Side-chain substitutions in a minibinder against a YqcC-like protein

The target, a YqcC-like domain-containing protein from a Gammaproteobacteria bacterium: MPAFLDYQQLSSTLQQLEEELRRLGWWEETPPEPSALASTQPFHADTLAFQQWLQWIFIPRVRELIANEERLPGRCDITPMGEVAWREEQPEQVEPLLFLLRSLDRQLSSDT

The starting binder, 83 residues with three helices: SEEEFKRRMRRLEAMLRELAVFPDGDEESLEEAEELIEELRDMARRLGIDSREREFLKDHVRAFHRMKPRILAEIAERRRRRR

Modelled complex:
Amino acid sequence: MPAFLDYQQLSSTLQQLEEELRRLGWWEETPPEPSALASTQPFHADTLAFQQWLQWIFIPRVRELIANEERLPGRCDITPMGEVAWREEQPEQVEPLLFLLRSLDRQLSSDT
Amino acid sequence: SEEEFKRRMRRLEAMLRELAVFPDGDEESLEEAEELIEELRDMARRLGIDSREREFLKDHVRAFHRMKPRILAEIAERRRRRR
């Protein structure tokens, strides 16, 4: 199975995730304050909601790996974190996001 | 207090986010996560945290235990290469 094809599908899934966050109004145009992004461990949970973590940390890091043709992480288990973070949201609003997270977990987990 | 439990749950979530996808983990990071899990379990018993919050803690603990053996293997491989 070619790694190049995996990168194309992964990139498409990340784009769909961005589009879904935009549709919900959760994609921010202005980045968080530099102190929120540069704070110490576990700084991003203290200052970033899960959807902000996706936008400002996760998506850029995976896109960078793809662009540089670097090895992908080999394991990913972020769906439960979305389920916890969005447990009080309307299910119909967040199910498309959770579907994409499940897809990312599958694509980024090498134990297929 | 219940506020402290929630703060530590958010800390565990942050640690798991990093360990789940971008592991630069070492034995100290795993020990920190395990200690925090123990503290949360103990607090949940003492404070009578409701069943929904206890199930969310269990979900995160399961995720941690799934990733731990692979992180330990990566640490061992790094040690072999440095020697």

The site offers nonpolar surface at target Phe50, Trp53, Phe58, Pro73 and Cys76, and along a helix bearing Pro80, Met81 and Val84. Its charged residues include Asp46, Arg61, Arg71, Arg75, Asp77 and Arg87. The starting binder meets it with helix 1, the following loop and helix 3.

All structures and binding effects described here are computed rather than measured. Each mutant is made from the best design so far and compared with it, and its substitutions are kept only if it does better.

What happens when the binder takes Glu18Asn in helix 1 and Phe56Lys in helix 3?

Prediction: The modelled interface improves, and both substitutions are kept. Position 18 trades a slight contact with target Trp53 for one with Arg75. Phe56 lies against target Val84 and Arg87, whereas Lys56 only grazes Arg87. The benefit may arise elsewhere: although binder Pro23 eases off target Arg75, binder Ala20 gains packing with target Met81, Phe22 a backbone hydrogen bond to target Arg75, and Asp24 a salt bridge to target Arg61.

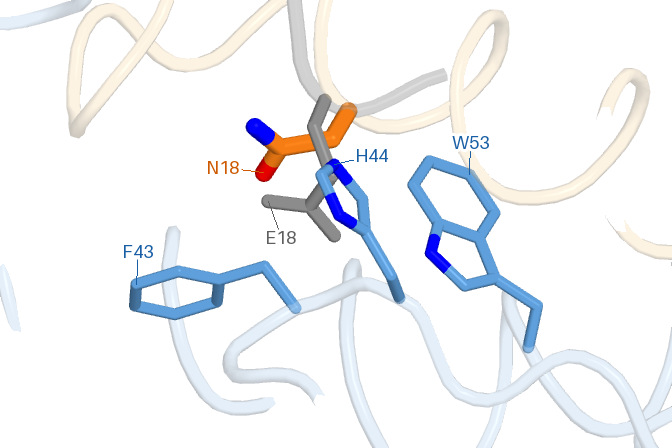
Glu18Asn near target Phe43, His44 and Trp53, with the old side chain gray, the new one orange and target residues blue. These views use one predicted model apiece and draw its polar contacts as dashes; the text goes by what most predictions agree on, which may be fewer bonds.

How does Ala14Asn in helix 1 fare?

Prediction: It is disfavored by the calculation. Alanine rests against target Asp46, while asparagine finds no lasting partner, though binder Arg10 now reaches target Thr47. A small side chain probably fits better against this target loop.

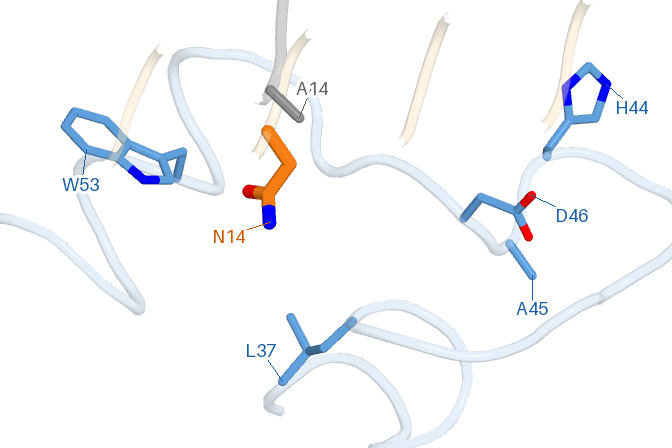
Ala14Asn with target His44, Ala45, Asp46 and Trp53.

What is the effect of Pro23Glu in the loop, Asp26Glu in helix 2 and Ala63Ile in helix 3?

Prediction: This mutant is predicted to bind more tightly and becomes the best design so far. Where proline only brushes target Arg75, Glu23 forms a salt bridge with target Arg71. Glu26 preserves the aspartate's bridge to target Arg75, and Ile63 reaches target Pro80, where alanine has no stable contact. Both charge pairing and added nonpolar contact plausibly help, but their shares cannot be separated.

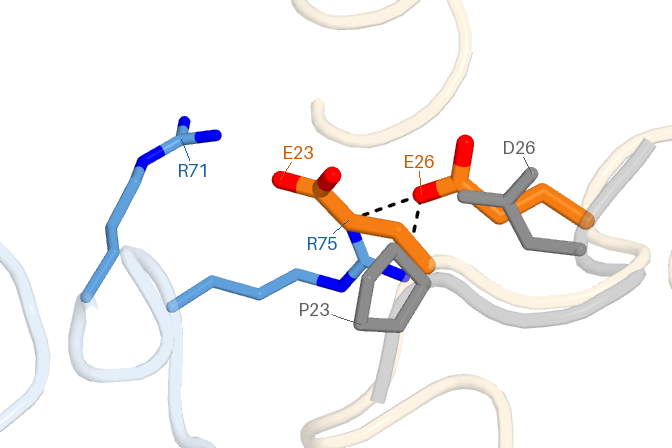
Asp26Glu and Pro23Glu with target Arg71 and Arg75.

What does Ala20Ile do at the end of helix 1?

Prediction: It is computed to be unfavorable. Ala20 touches target Met81 and makes a backbone-to-backbone hydrogen bond with target Asp77. Isoleucine lies against target Asp77, Ile78 and Met81, but that bond disappears, as does binder Asp24's bridge to target Arg61. The extra bulk may hold the two backbones apart.

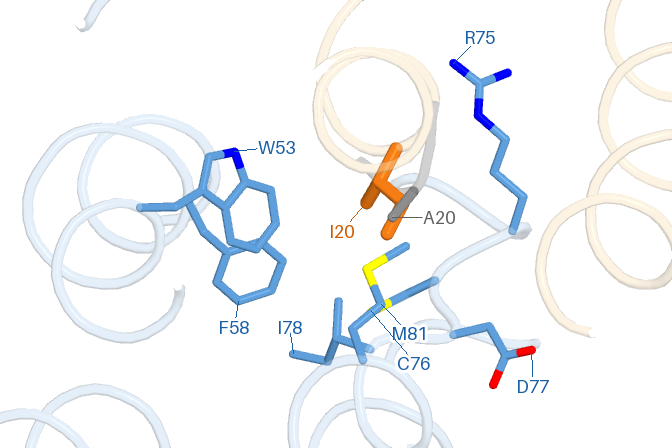
Ala20Ile, with the old binder laid onto the new pose, among target Asp77, Ile78 and Met81.

How does the design respond to Arg17His and Asn18Leu in helix 1?

Prediction: The modelled interface deteriorates. Histidine retains arginine's packing against target Phe50, Trp53 and Met81, but loses the hydrogen bond to the backbone of target Leu48, probably for lack of reach. Leu18 gives up asparagine's contact with target Phe43 and merely skims Pro42. Either substitution could be responsible.

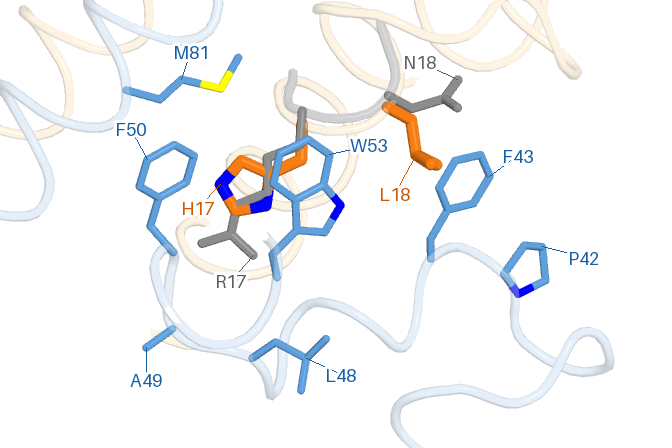
Arg17His and Asn18Leu with target Pro42, Phe43, Leu48, Phe50 and Trp53.

What follows from Arg11Asp in helix 1?

Prediction: The charge reversal is predicted to be harmful. Arginine lightly touches target Asp46, and aspartate lightly touches target Phe43. Such faint contacts explain little, especially as binder Arg17 gains a salt bridge to target Asp46. An acid at position 11 may be unwelcome near that acidic residue.

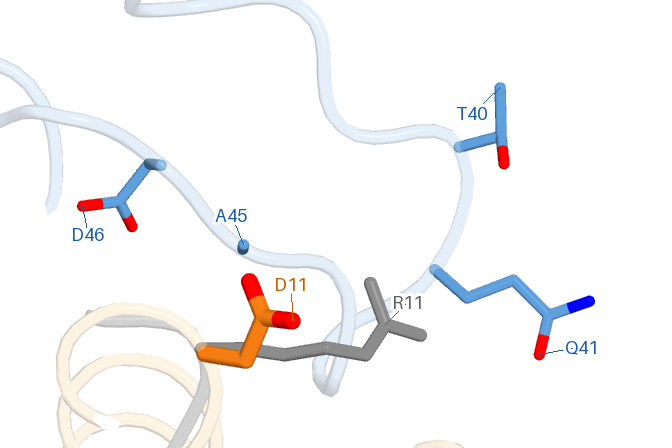
Arg11Asp with target Thr40, Gln41, Ala45 and Asp46.

What if Asn18Asp in helix 1 accompanies Glu55Asp and Arg66Asn in helix 3?

Prediction: Weaker binding is predicted. The short, neutral Asn66 loses arginine's salt bridge with target Asp77, a likely cost. Position 18 also leaves target Phe43 for a glancing contact with Trp53, while either acid at position 55 hardly meets target Arg87.

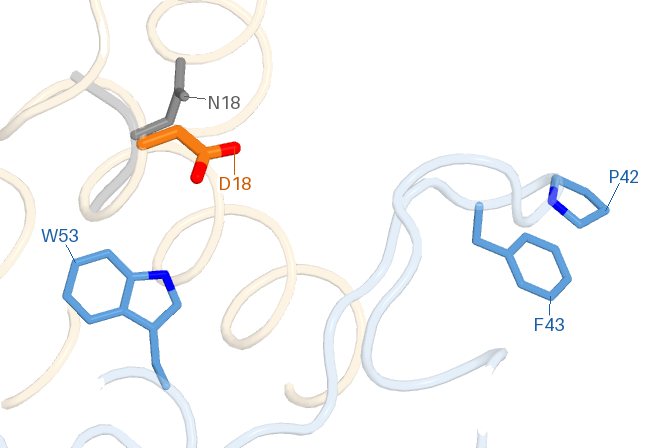
Asn18Asp with target Pro42, Phe43 and Trp53.

How do Ala44Val in helix 2 and Ile63Leu in helix 3 perform?

Prediction: The calculation disfavors the pair. Neither residue at position 44 holds a contact with the target. Leu63 keeps isoleucine's contact with target Pro80 and adds Met81, so the contacts at these positions do not explain the result. Valine's lower helix propensity is one possible cause.

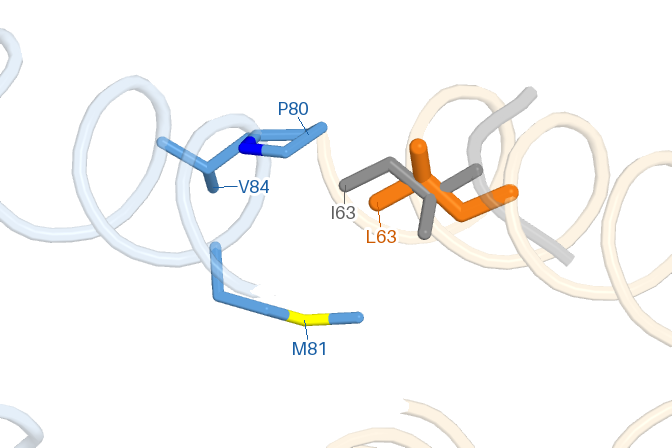
Ile63Leu with target Pro80, Met81 and Val84.

What comes of Ala14Val and Leu19Glu in helix 1?

Prediction: Together they are computed to be unfavorable. Valine makes less contact with target Asp46 than alanine does, again suggesting a preference for a small residue. Glu19 keeps the backbone hydrogen bond to target Arg75, but the binder loop rearranges: its own backbone bond to that arginine passes from Phe22 to Glu23, and Asp24 parts from target Arg61.

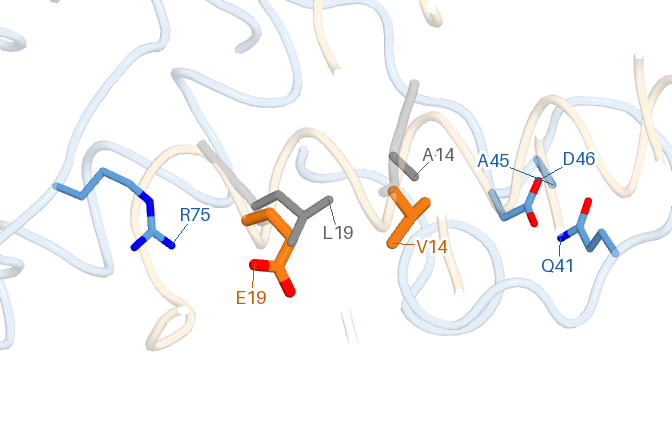
Ala14Val and Leu19Glu with target Gln41, Ala45, Asp46 and Arg75.

What does Leu19Asn in helix 1 do alone?

Prediction: The mutant is predicted to bind more weakly. Both residues make the same backbone hydrogen bond to target Arg75, so direct contacts offer no explanation. Leucine may support the binder's fold near the loop better than a polar residue does.

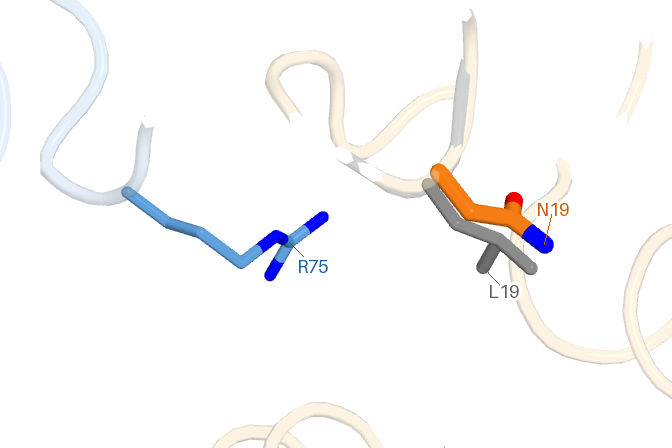
Leu19Asn beside target Arg75.

How does the loop take Val21Phe and Phe22Tyr?

Prediction: The modelled interface deteriorates. Phe21 keeps valine's contacts with target Phe58, Pro73 and Cys76 and adds Val62. Tyr22 holds the backbone bond to target Arg75 but loses phenylalanine's packing against target Phe43 and Arg61, and binder Asp24 loses its salt bridge. The larger pair may disturb how the loop sits.

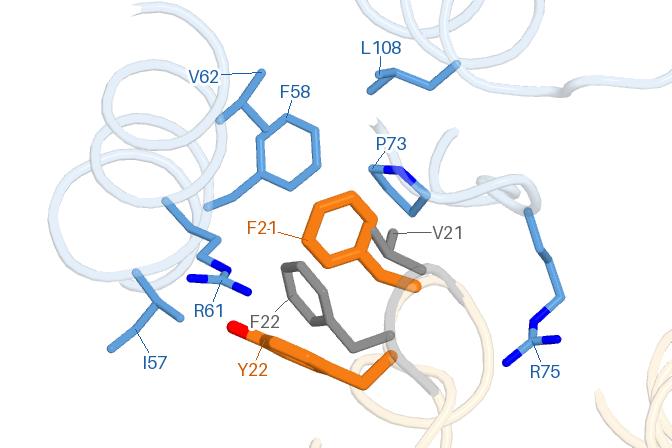
Val21Phe and Phe22Tyr with target Phe58, Arg61, Val62, Pro73 and Arg75.

What results from Phe22Leu in the loop, Glu26Asp in helix 2 and Arg70Met in helix 3?

Prediction: Binding is predicted to be far weaker. Leu22 loses the ring's contacts with target Phe43 and Arg61, along with the backbone bond to Arg75. Asp26 drops the salt bridge to target Arg75, although aspartate makes it in an earlier design. Met70 still lies along that arginine but cannot replace Arg70's hydrogen bond to the backbone of target Gly74. These losses probably add up.

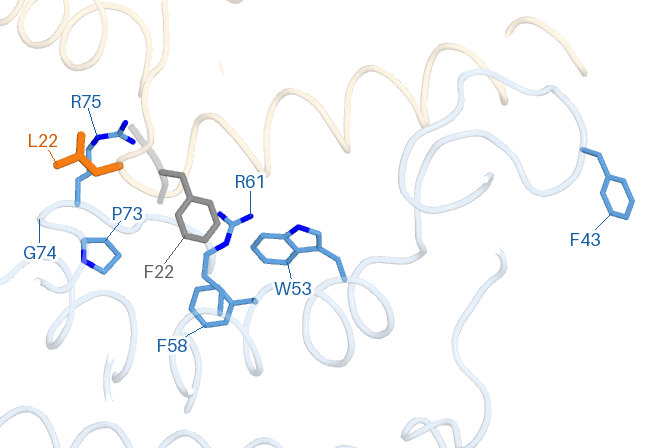
Phe22Leu with target Phe43, Phe58, Arg61, Pro73 and Arg75.

Where do Asn18Leu in helix 1 and Arg70Lys in helix 3 leave the design?

Prediction: They are predicted to be harmful. Neither new residue stays in touch with the target. Position 18 loses target Phe43, and position 70 loses both the hydrogen bond to target Gly74 and the packing against Arg75. Positive charge alone seems unable to reproduce the contacts of arginine's broad guanidinium group.

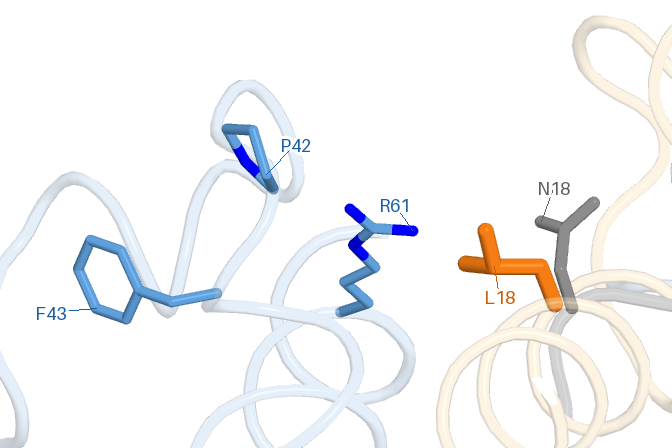
Asn18Leu with target Pro42, Phe43 and Arg61.

What happens with Leu16Phe in helix 1, Val21Gly in the loop and Arg52Met in helix 3?

Prediction: The calculation strongly disfavors this mutant. It cannot be placed reliably on the target, so only the old contacts are informative. Leu16 grazes target Met81, Val21 nestles against target Phe58, Pro73 and Cys76, and Arg52 pairs with target Glu88. Glycine would remove that packing and loosen the loop, and methionine cannot form a salt bridge, but no single cause is established.

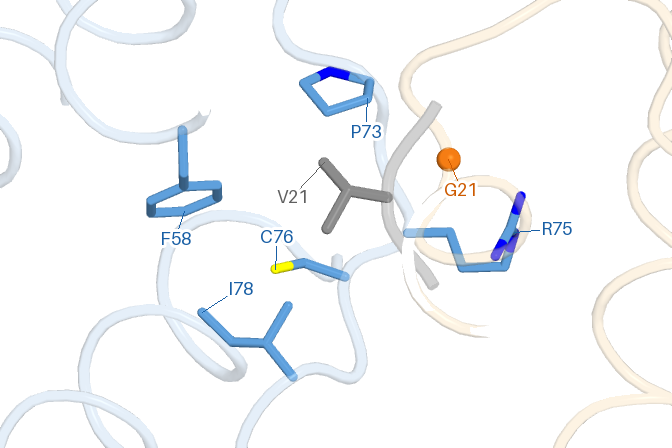
Val21Gly with target Phe58, Pro73, Arg75, Cys76 and Ile78.

How do Met15Pro in helix 1 and Glu74Phe in helix 3 fare?

Prediction: The combination is computed to be unfavorable. Phe74 exchanges glutamate's salt bridge with target Arg75 for contact with target Gly74, possibly a poor trade. Position 15 has no persistent target contact before or after, but proline lacks a backbone NH and may distort the helix.

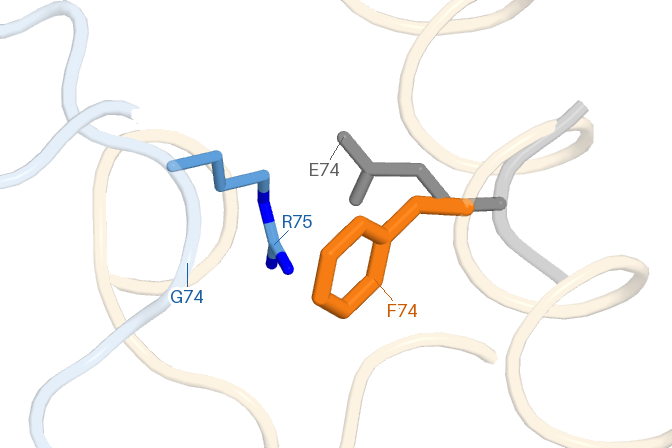
Glu74Phe with target Gly74 and Arg75.

What is the effect of His60Phe in helix 3?

Prediction: It is favored by the calculation and joins the best design so far. Histidine scarcely reaches target Val84, whereas phenylalanine settles against both Met81 and Val84. A nonpolar ring probably suits these hydrophobic side chains better than a polar imidazole. Nearby packing shifts too: binder Leu16 takes over from Arg17 and Ala20 against target Met81, and binder Lys56 meets target Val84. Binder Phe22 loses target Phe43, as in many rejected mutants, so that contact appears dispensable.

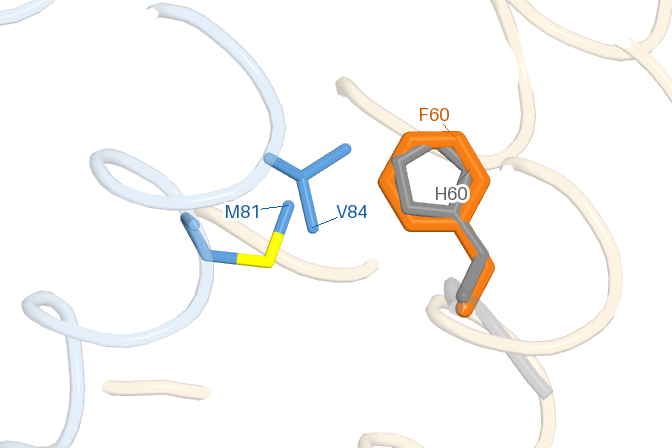
His60Phe with target Met81 and Val84.

What do Arg17His in helix 1, Val21Ile in the loop and Ile71Leu in helix 3 do together?

Prediction: The modelled interface deteriorates sharply. His17 again loses the hydrogen bond to target Leu48, though it gains contact with Met81. Ile21 keeps valine's partners, target Trp53, Phe58, Pro73 and Cys76, and Leu71 stays against target Arg75. The missing bond may contribute, but the contacts do not account for so large a decline.

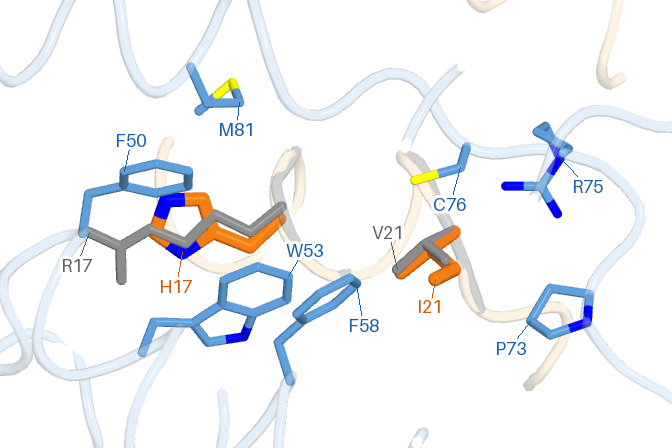
Val21Ile and Arg17His with target Phe50, Trp53, Phe58, Pro73, Cys76 and Met81.

The best design overall carries Glu18Asn, Pro23Glu, Asp26Glu, Phe56Lys, His60Phe and Ala63Ile. The calculation strongly favors it over the start, and its interface is modelled with confidence.

Its sequence: SEEEFKRRMRRLEAMLRNLAVFEDGEEESLEEAEELIEELRDMARRLGIDSREREKLKDFVRIFHRMKPRILAEIAERRRRRR

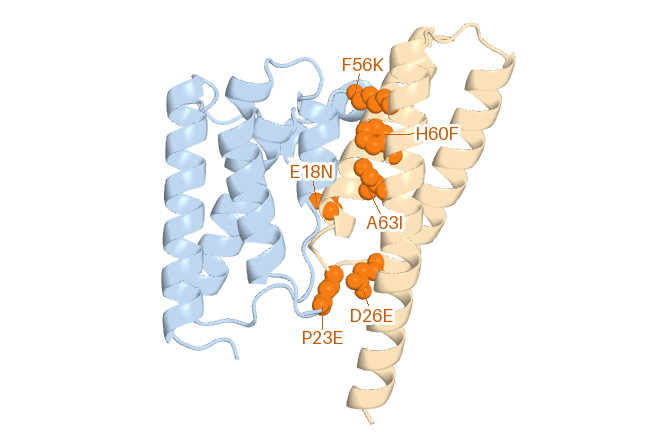
The final complex, with the target pale blue, the binder pale orange and side chains that differ from the start as orange spheres.

Against this target, the predictions favor closely fitted nonpolar side chains: binder Val21 against target Trp53, Phe58, Pro73 and Cys76, Phe22 against target Arg61, and Leu16, Phe60 and Ile63 over target Pro80, Met81 and Val84. Of the retained substitutions, only His60Phe is tested alone. Alanine is preferred at binder positions 14 and 20, the latter allowing a backbone hydrogen bond to target Asp77, and leucine at 19.

Around this core, the favored design pairs binder acids with target arginines: Glu23 with Arg71, Asp24 with Arg61, Glu26 and Glu74 with Arg75, and Asp59 with Arg87. Binder Arg52 and Arg66 meet target Glu88 and Asp77, while binder Arg17 and Asn18 hydrogen-bond to target Leu48 and Trp53, respectively.

The predictions argue against added bulk at binder positions 14 and 20, an acid at 11 and a polar residue at 19. Less certainly, since the evidence comes from combined substitutions, they discourage resizing Val21 or Phe22, replacing the arginines at 17, 52, 66 and 70, removing the acid at 74, or putting proline in helix 1.